# Mutating a helical minibinder against an Anaeromyxobacter TetR family regulator

The surface covered by this binder was almost entirely helical, a stretch of hydrophobic side chains interspersed with arginines and acidic residues. It belongs to a TetR family transcriptional regulator from Anaeromyxobacter, and the 64-residue minibinder lay across it with two helices. Every structure and binding outcome here came from computation, and none was measured experimentally.

Target sequence: MRVKPARDERQEKADEPALRRRILEAAFTAFAELGYSRTSTREIATRAHVSKRDLYAHVGNKLQLLIECIRDRSARFPVAAELPDSTDREMLQAALTRFGQRFLTEVTDPDVVEVFRLAIAEANSAPEVARALEEFGREKARSALRGALTNARERAIVAGEPAAMTREFLALLWGDLAMNLLLRTVKTPNEREIAARSADAARALLALHPAPKRRRSRN

Starting binder: MDEEKKLEVLRARIRYFMYLQEELMAFINNGAKDGDKDSFEEALKKFDQDMKKSFEKFLKKVLR

Backbone model:
């Protein structure tokens, strides 16, 4: 009958970063498995081994929780670290290839694909999901690419409009892969397939945007 | 294939993929009508079929 409540105090005073991370992991998988409408905060609290009070104290309501899941997952992608300033075309090609590998690895994750499917299925009832995917996912990636390509243009590594080159690179990376993943007509690509696709996309972008020819003043 | 023709084909492919990406994002934002799983799957398949037809028309215009 008398049981030490050692875990209850610890949960109420747990390290907030670790507790929050546990809640977000449980929520993300629940949303991916059950969908937004069918996932309750009670189900999430059960999966995370926390009280409903603790859940609300950390993240708020269900919609805010999903938005926080998307933001937290996006934060794990270190976009700036993958796109250092490049000094030549070979360095830029390598940087774009590495970015593509990290980007595709993250966005082709089966749970992430299910969140995209969820955004489509719940567009009328929860349009905020698509907005969060745009703000914390797609725009973050576009902003990082645009910055790196702006720097590359300033260094005369490529010619062209950085925003346009960004759209072209993302289009080359995705091809029809996003559609096929959403339709479940292909499996999650393995590391080799992602690497090949990323290298091909980088090579193709640079072929379209050769370095500007400098006017030589001596013969 | 000469280099200029290779670049022309590459540009056509990129325009299609950019168009596909834009339309997919619009579909994500506008979604299925009622969230029914069967309705969602059918809407997604129809979107994919429509995009493939658009690509075929696009290629005919670019290459001919």

Each round mutated the binder and was compared with the current lead, initially the starting design.

## Round 1: Phe17 to Leu, Leu24 to Ile

These helix 1 mutations were predicted to leave binding about the same. Leu17 kept the ring's contacts with target Ala171 and Gly175 and added Leu172 and Asp176, while Ile24 traded target Leu182 for Ala178 and Met179. Both sites stayed hydrophobic, which may explain the tolerance. Neither mutation was kept.

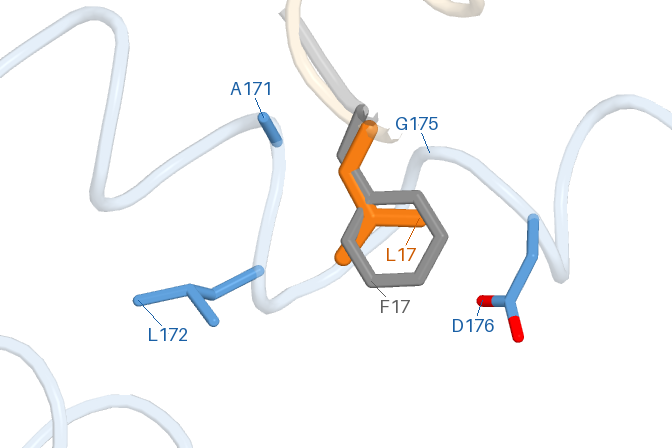
Phe17 to Leu near Ala171, Leu172, Gly175 and Asp176, with the old side chain gray, the new one orange and target residues blue. Only one of the repeated predictions is pictured each time, with dashes for its possible hydrogen bonds; a bond that most other predictions lack is treated as absent in the text.

## Round 2: Leu7 to Phe, Leu44 to Tyr

The pair was predicted to weaken binding severely and was dropped. Leu7 in helix 1 had touched target Ala207, and Leu44 in helix 2 had rested on target Met179, Leu182 and Leu183. The mutant could not be placed reliably, so its contacts offered no explanation.

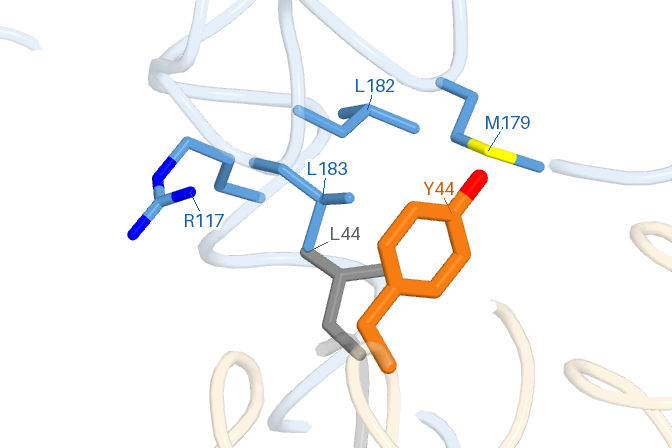
Leu44 to Tyr with target Arg117, Met179, Leu182 and Leu183.

## Round 3: Leu10 to Gly, Gln21 to Glu

This helix 1 variant was predicted to bind more weakly and was discarded. Leu10 had covered target Ala204 and Leu208, and Gln21 had lain against target Trp174. Glycine removes a side chain and tends to destabilize helices, a plausible cost, though no dependable complex emerged to check.

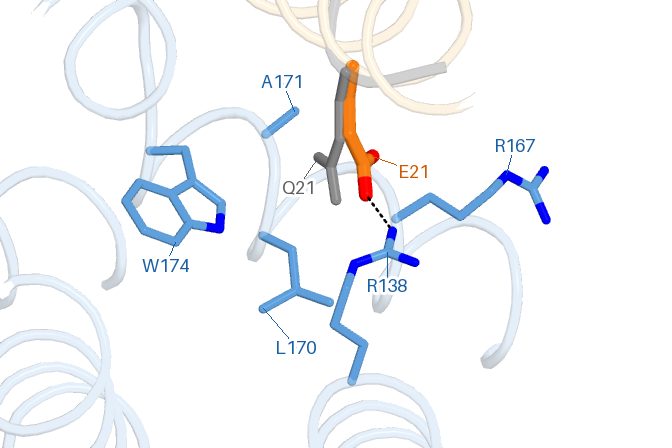
Gln21 to Glu with target Arg138, Trp174 and their neighbors.

## Round 4: Phe17 to Thr, Leu44 to Trp

Predicted binding hardly moved, and the lead stood. The smaller Thr17 still met target Ala171 and Gly175. Trp44 retained target Leu182 and Leu183 but exchanged Met179 for Ile120, so a large ring could fit there. Binder Arg13 gained a salt bridge to target Asp200, while some helix 1 packing disappeared.

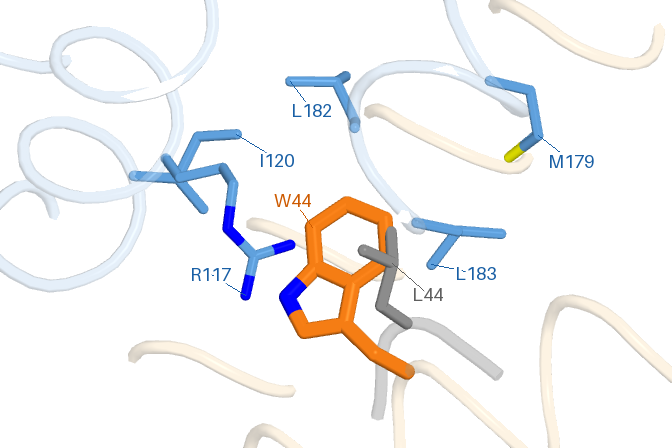
Leu44 to Trp with target Ile120, Met179, Leu182 and Leu183.

## Round 5: Met18 to Phe, Lys33 to Gly

These mutations made little difference to predicted binding and were left behind. In helix 1, flexible Met18 had spanned target Arg167, Glu168 and Ala171, whereas the rigid phenylalanine reached only Arg167. Loop position 33 merely grazed target Asn124 with either residue.

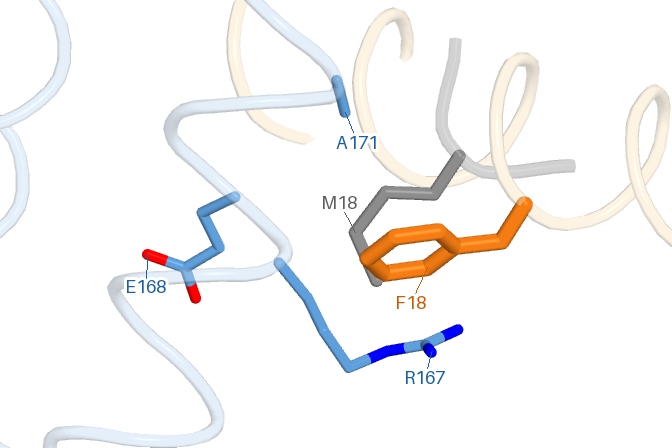
Met18 to Phe with target Arg167, Glu168 and Ala171.

## Round 6: Phe17 to Trp, Leu24 to Gly

The variant was predicted to bind about as well as the current lead, which stayed. Trp17 added target Leu172 to the existing contacts, while Gly24 gave up target Leu182 and only brushed Met179. The bigger ring may have offset the missing side chain.

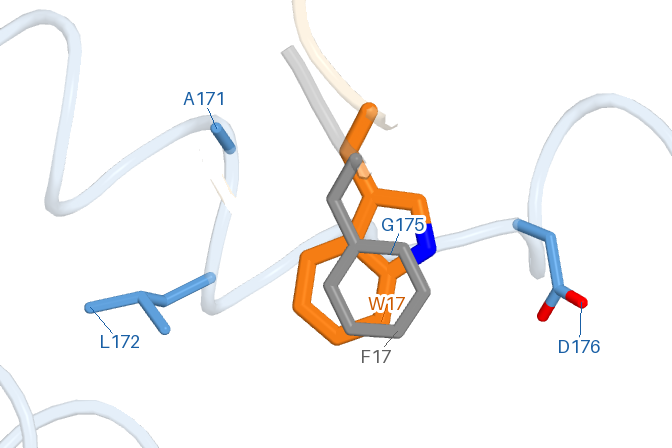
Phe17 to Trp with target Ala171, Leu172, Gly175 and Asp176.

## Round 7: Arg11 to Lys, Leu20 to Ala

Together these helix 1 mutations were predicted to impair binding, and both were dropped. Arg11 had only skimmed target Leu208, while Leu20 had leaned on target Asp176. Lysine preserves the charge, making the shortened leucine the likelier cause, but the modelled complex was too uncertain to tell.

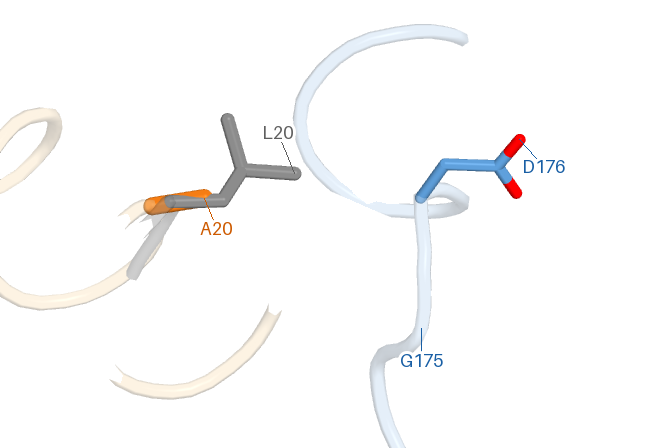
Leu20 to Ala with target Gly175 and Asp176.

## Round 8: Leu24 to Ile, Met25 to Tyr

This helix 1 pair was predicted to strengthen binding greatly and became the current lead. Ile24 contacted target Ala178 and Met179 as well as Leu182. Tyr25 replaced methionine against target Arg138, and binder Ile28 gained target Ala130.

An aromatic face suits arginine's flat, charged group. Since Ile24 had brought no overall gain in round 1, tyrosine may have mattered more, though it was never tried alone.

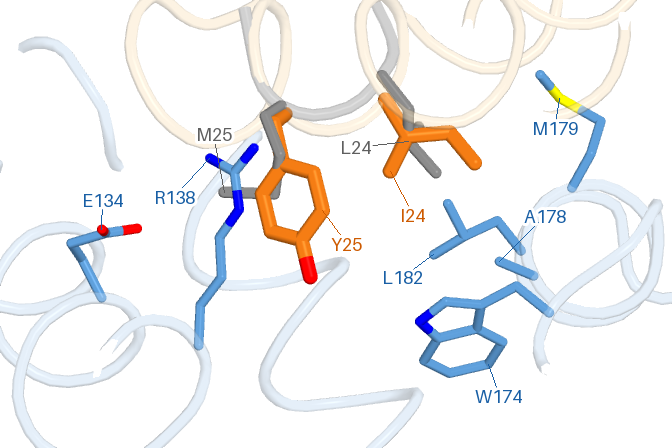
Leu24 to Ile and Met25 to Tyr with target Arg138, Ala178, Met179 and Leu182.

## Round 9: Tyr25 to Gln, Phe40 to Val

The combination was predicted to diminish binding and was set aside. Gln25 hydrogen-bonded to target Arg138, while Val40 in helix 2 kept target Ile120 but exchanged Arg117 for Ala121. Both mutations removed a ring from beside an arginine, and the new polar contacts apparently did not compensate.

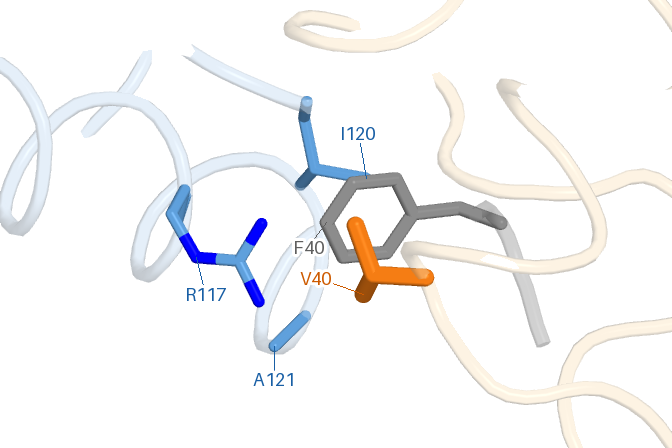
Phe40 to Val with target Arg117, Ile120 and Ala121.

## Round 10: Gln21 to Glu, Ile24 to Val

This variant was predicted to bind more tightly and took over as the current lead. Glu21 stayed against target Trp174 but replaced glutamine's hydrogen bond to the target Gly175 backbone with a salt bridge to Arg138. Val24 preserved isoleucine's contacts.

Charge pairing was the likeliest source of the gain. Glu21 had also appeared in round 3, so that loss may have reflected Gly10 or the absence of Tyr25.

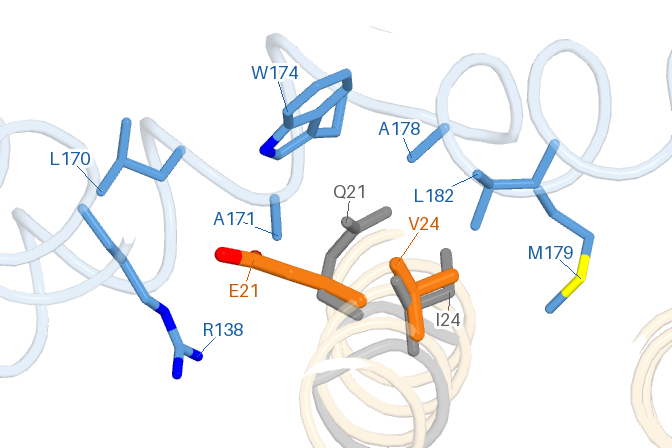
Gln21 to Glu and Ile24 to Val with target Arg138, Trp174, Ala178, Met179 and Leu182.

## Round 11: Ile14 to Thr, Phe17 to Leu

These helix 1 mutations were predicted to weaken binding and were not kept. Thr14 still touched target Glu168, Leu172 and Leu208, but brought a hydroxyl into a largely hydrophobic site. Leu17 spread out as in round 1, and binder Glu21 lost its salt bridge. Either effect could have contributed.

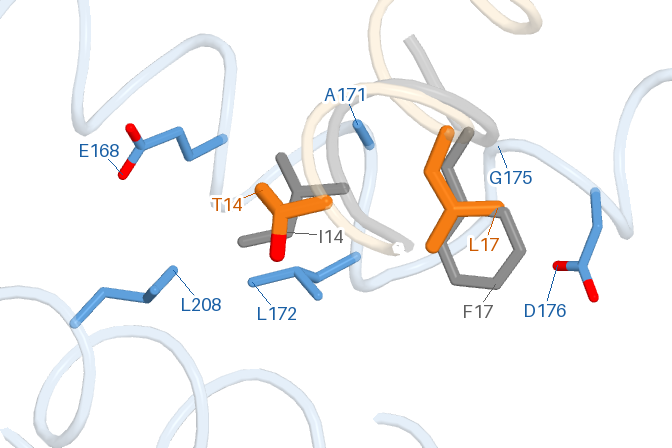
Phe17 to Leu and Ile14 to Thr with target Glu168, Ala171, Leu172, Gly175, Asp176 and Leu208.

## Round 12: Ala32 to Leu, Glu41 to Thr

The mutant was predicted to bind far worse and was discarded. Leu32 in the loop made fuller contact with target Ile120 than alanine had. In helix 2, however, short, neutral Thr41 could not replace glutamate's salt bridge to target Arg117. Binder Leu44 also slipped from target Met179 and Leu182 onto Leu183.

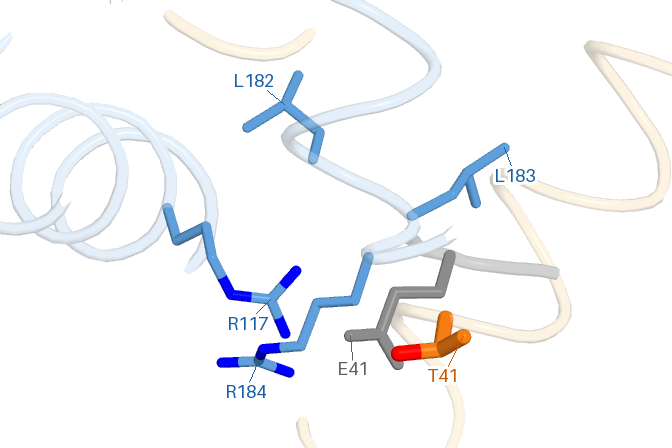
Glu41 to Thr with target Arg117, Leu182, Leu183 and Arg184.

## Round 13: Phe17 to Leu, Phe27 to Ala

This helix 1 pair was predicted to impair binding sharply, so the lead held. Ala27 still touched target Ile120, with much less hydrophobic surface to offer. Leu17 shifted from target Gly175 toward Leu172 and Asp176, and binder Glu21 again lost Arg138. Leucine, tolerated in round 1, may be less compatible with that salt bridge.

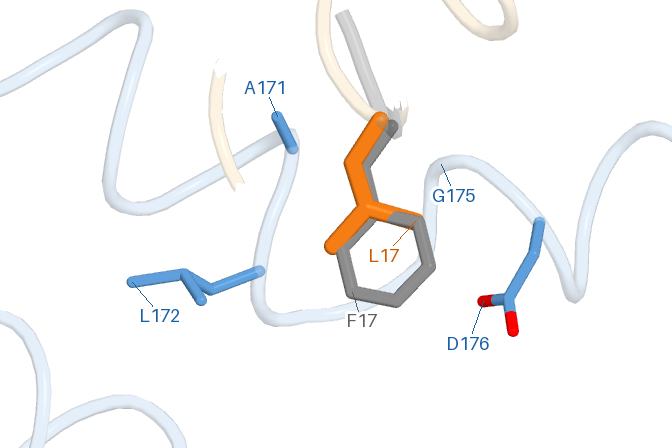
Phe17 to Leu with target Ala171, Leu172, Gly175 and Asp176.

## Round 14: Glu41 to Thr, Lys57 to Glu

These helix 2 mutations were predicted to diminish binding greatly and were dropped. Position 57 had no lasting target contact either way, while Thr41 again forfeited the salt bridge to target Arg117. Together with round 12, this implicated the lost bridge, although reversing the charge at 57 could have acted indirectly.

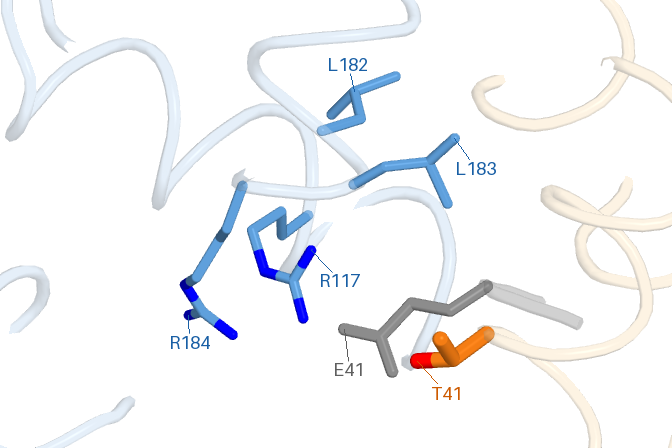
Glu41 to Thr beside target Arg117 and Leu183.

## Round 15: Ile14 to Thr, Phe40 to Gln

The variant was predicted to bind much more weakly and was rejected. Thr14 kept its neighbors, but Gln40 left target Ile120, touching Arg117 and Ala121 instead. Binder Val24 also lost its hydrophobic contacts. Putting polar groups at two nonpolar positions may have loosened the whole fit.

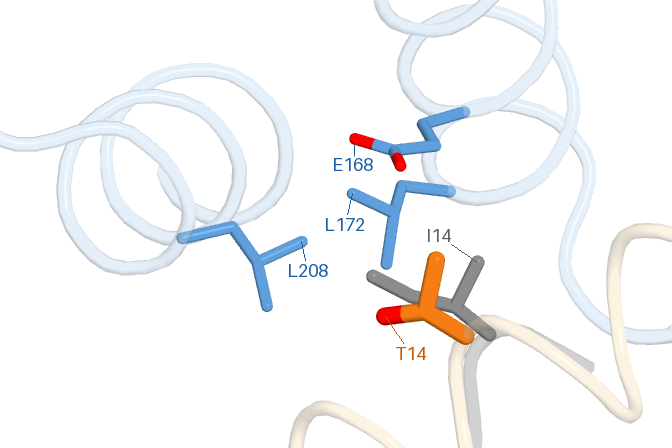
Ile14 to Thr with target Glu168, Leu172 and Leu208.

## Round 16: Leu10 to Ala, Phe40 to Gln

This pair was predicted to weaken binding substantially and was not adopted. It shortened the side chain covering target Ala204 and Leu208 and removed the ring against Arg117 and Ile120. No trustworthy placement was found, leaving each mutation's share unknown.

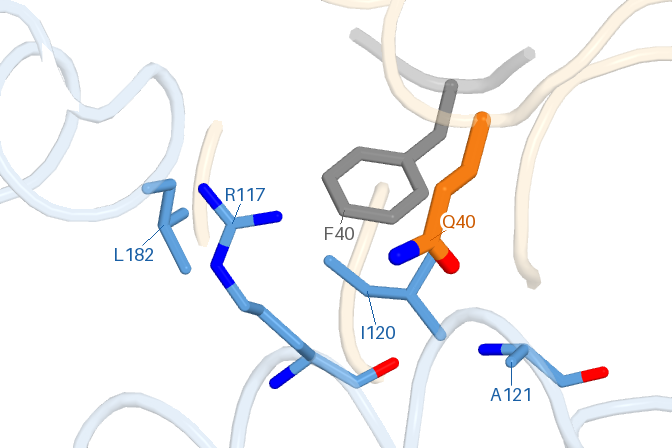
Phe40 to Gln with target Arg117, Ile120, Ala121 and Leu182.

## The final design

The round 10 variant was best overall and was predicted to bind far better than the start, with a confidently modelled interface. It carried Gln21 to Glu, Leu24 to Val and Met25 to Tyr.

Final binder: MDEEKKLEVLRARIRYFMYLEEEVYAFINNGAKDGDKDSFEEALKKFDQDMKKSFEKFLKKVLR

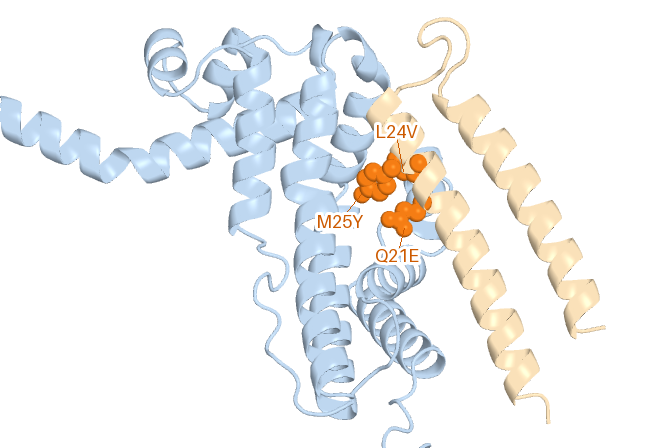
The final complex, with the target pale blue, the binder pale orange and side chains that differ from the start as orange spheres.

## What this target wants

The predictions favored acidic side chains facing the target's arginines: binder Glu21 at Arg138 and Glu41 at Arg117, with Tyr25 and Phe40 lying against those same residues. Binder Glu22 also paired with Arg167, though it was never varied.

They also favored hydrophobic coverage, with binder Leu10 and Ile14 around target Leu208, Phe27 on Ile120, and Val24 and Leu44 on Met179 and Leu182. Binder position 17 accepted varied sizes early on, but phenylalanine looked safer than leucine once Glu21 was present.

Because mutations came in pairs, individual roles remain inferences. Still, the predictions argued against removing the charge at binder position 41, putting polar residues at 14 or 40, and shrinking 10, 20, 27 or 40.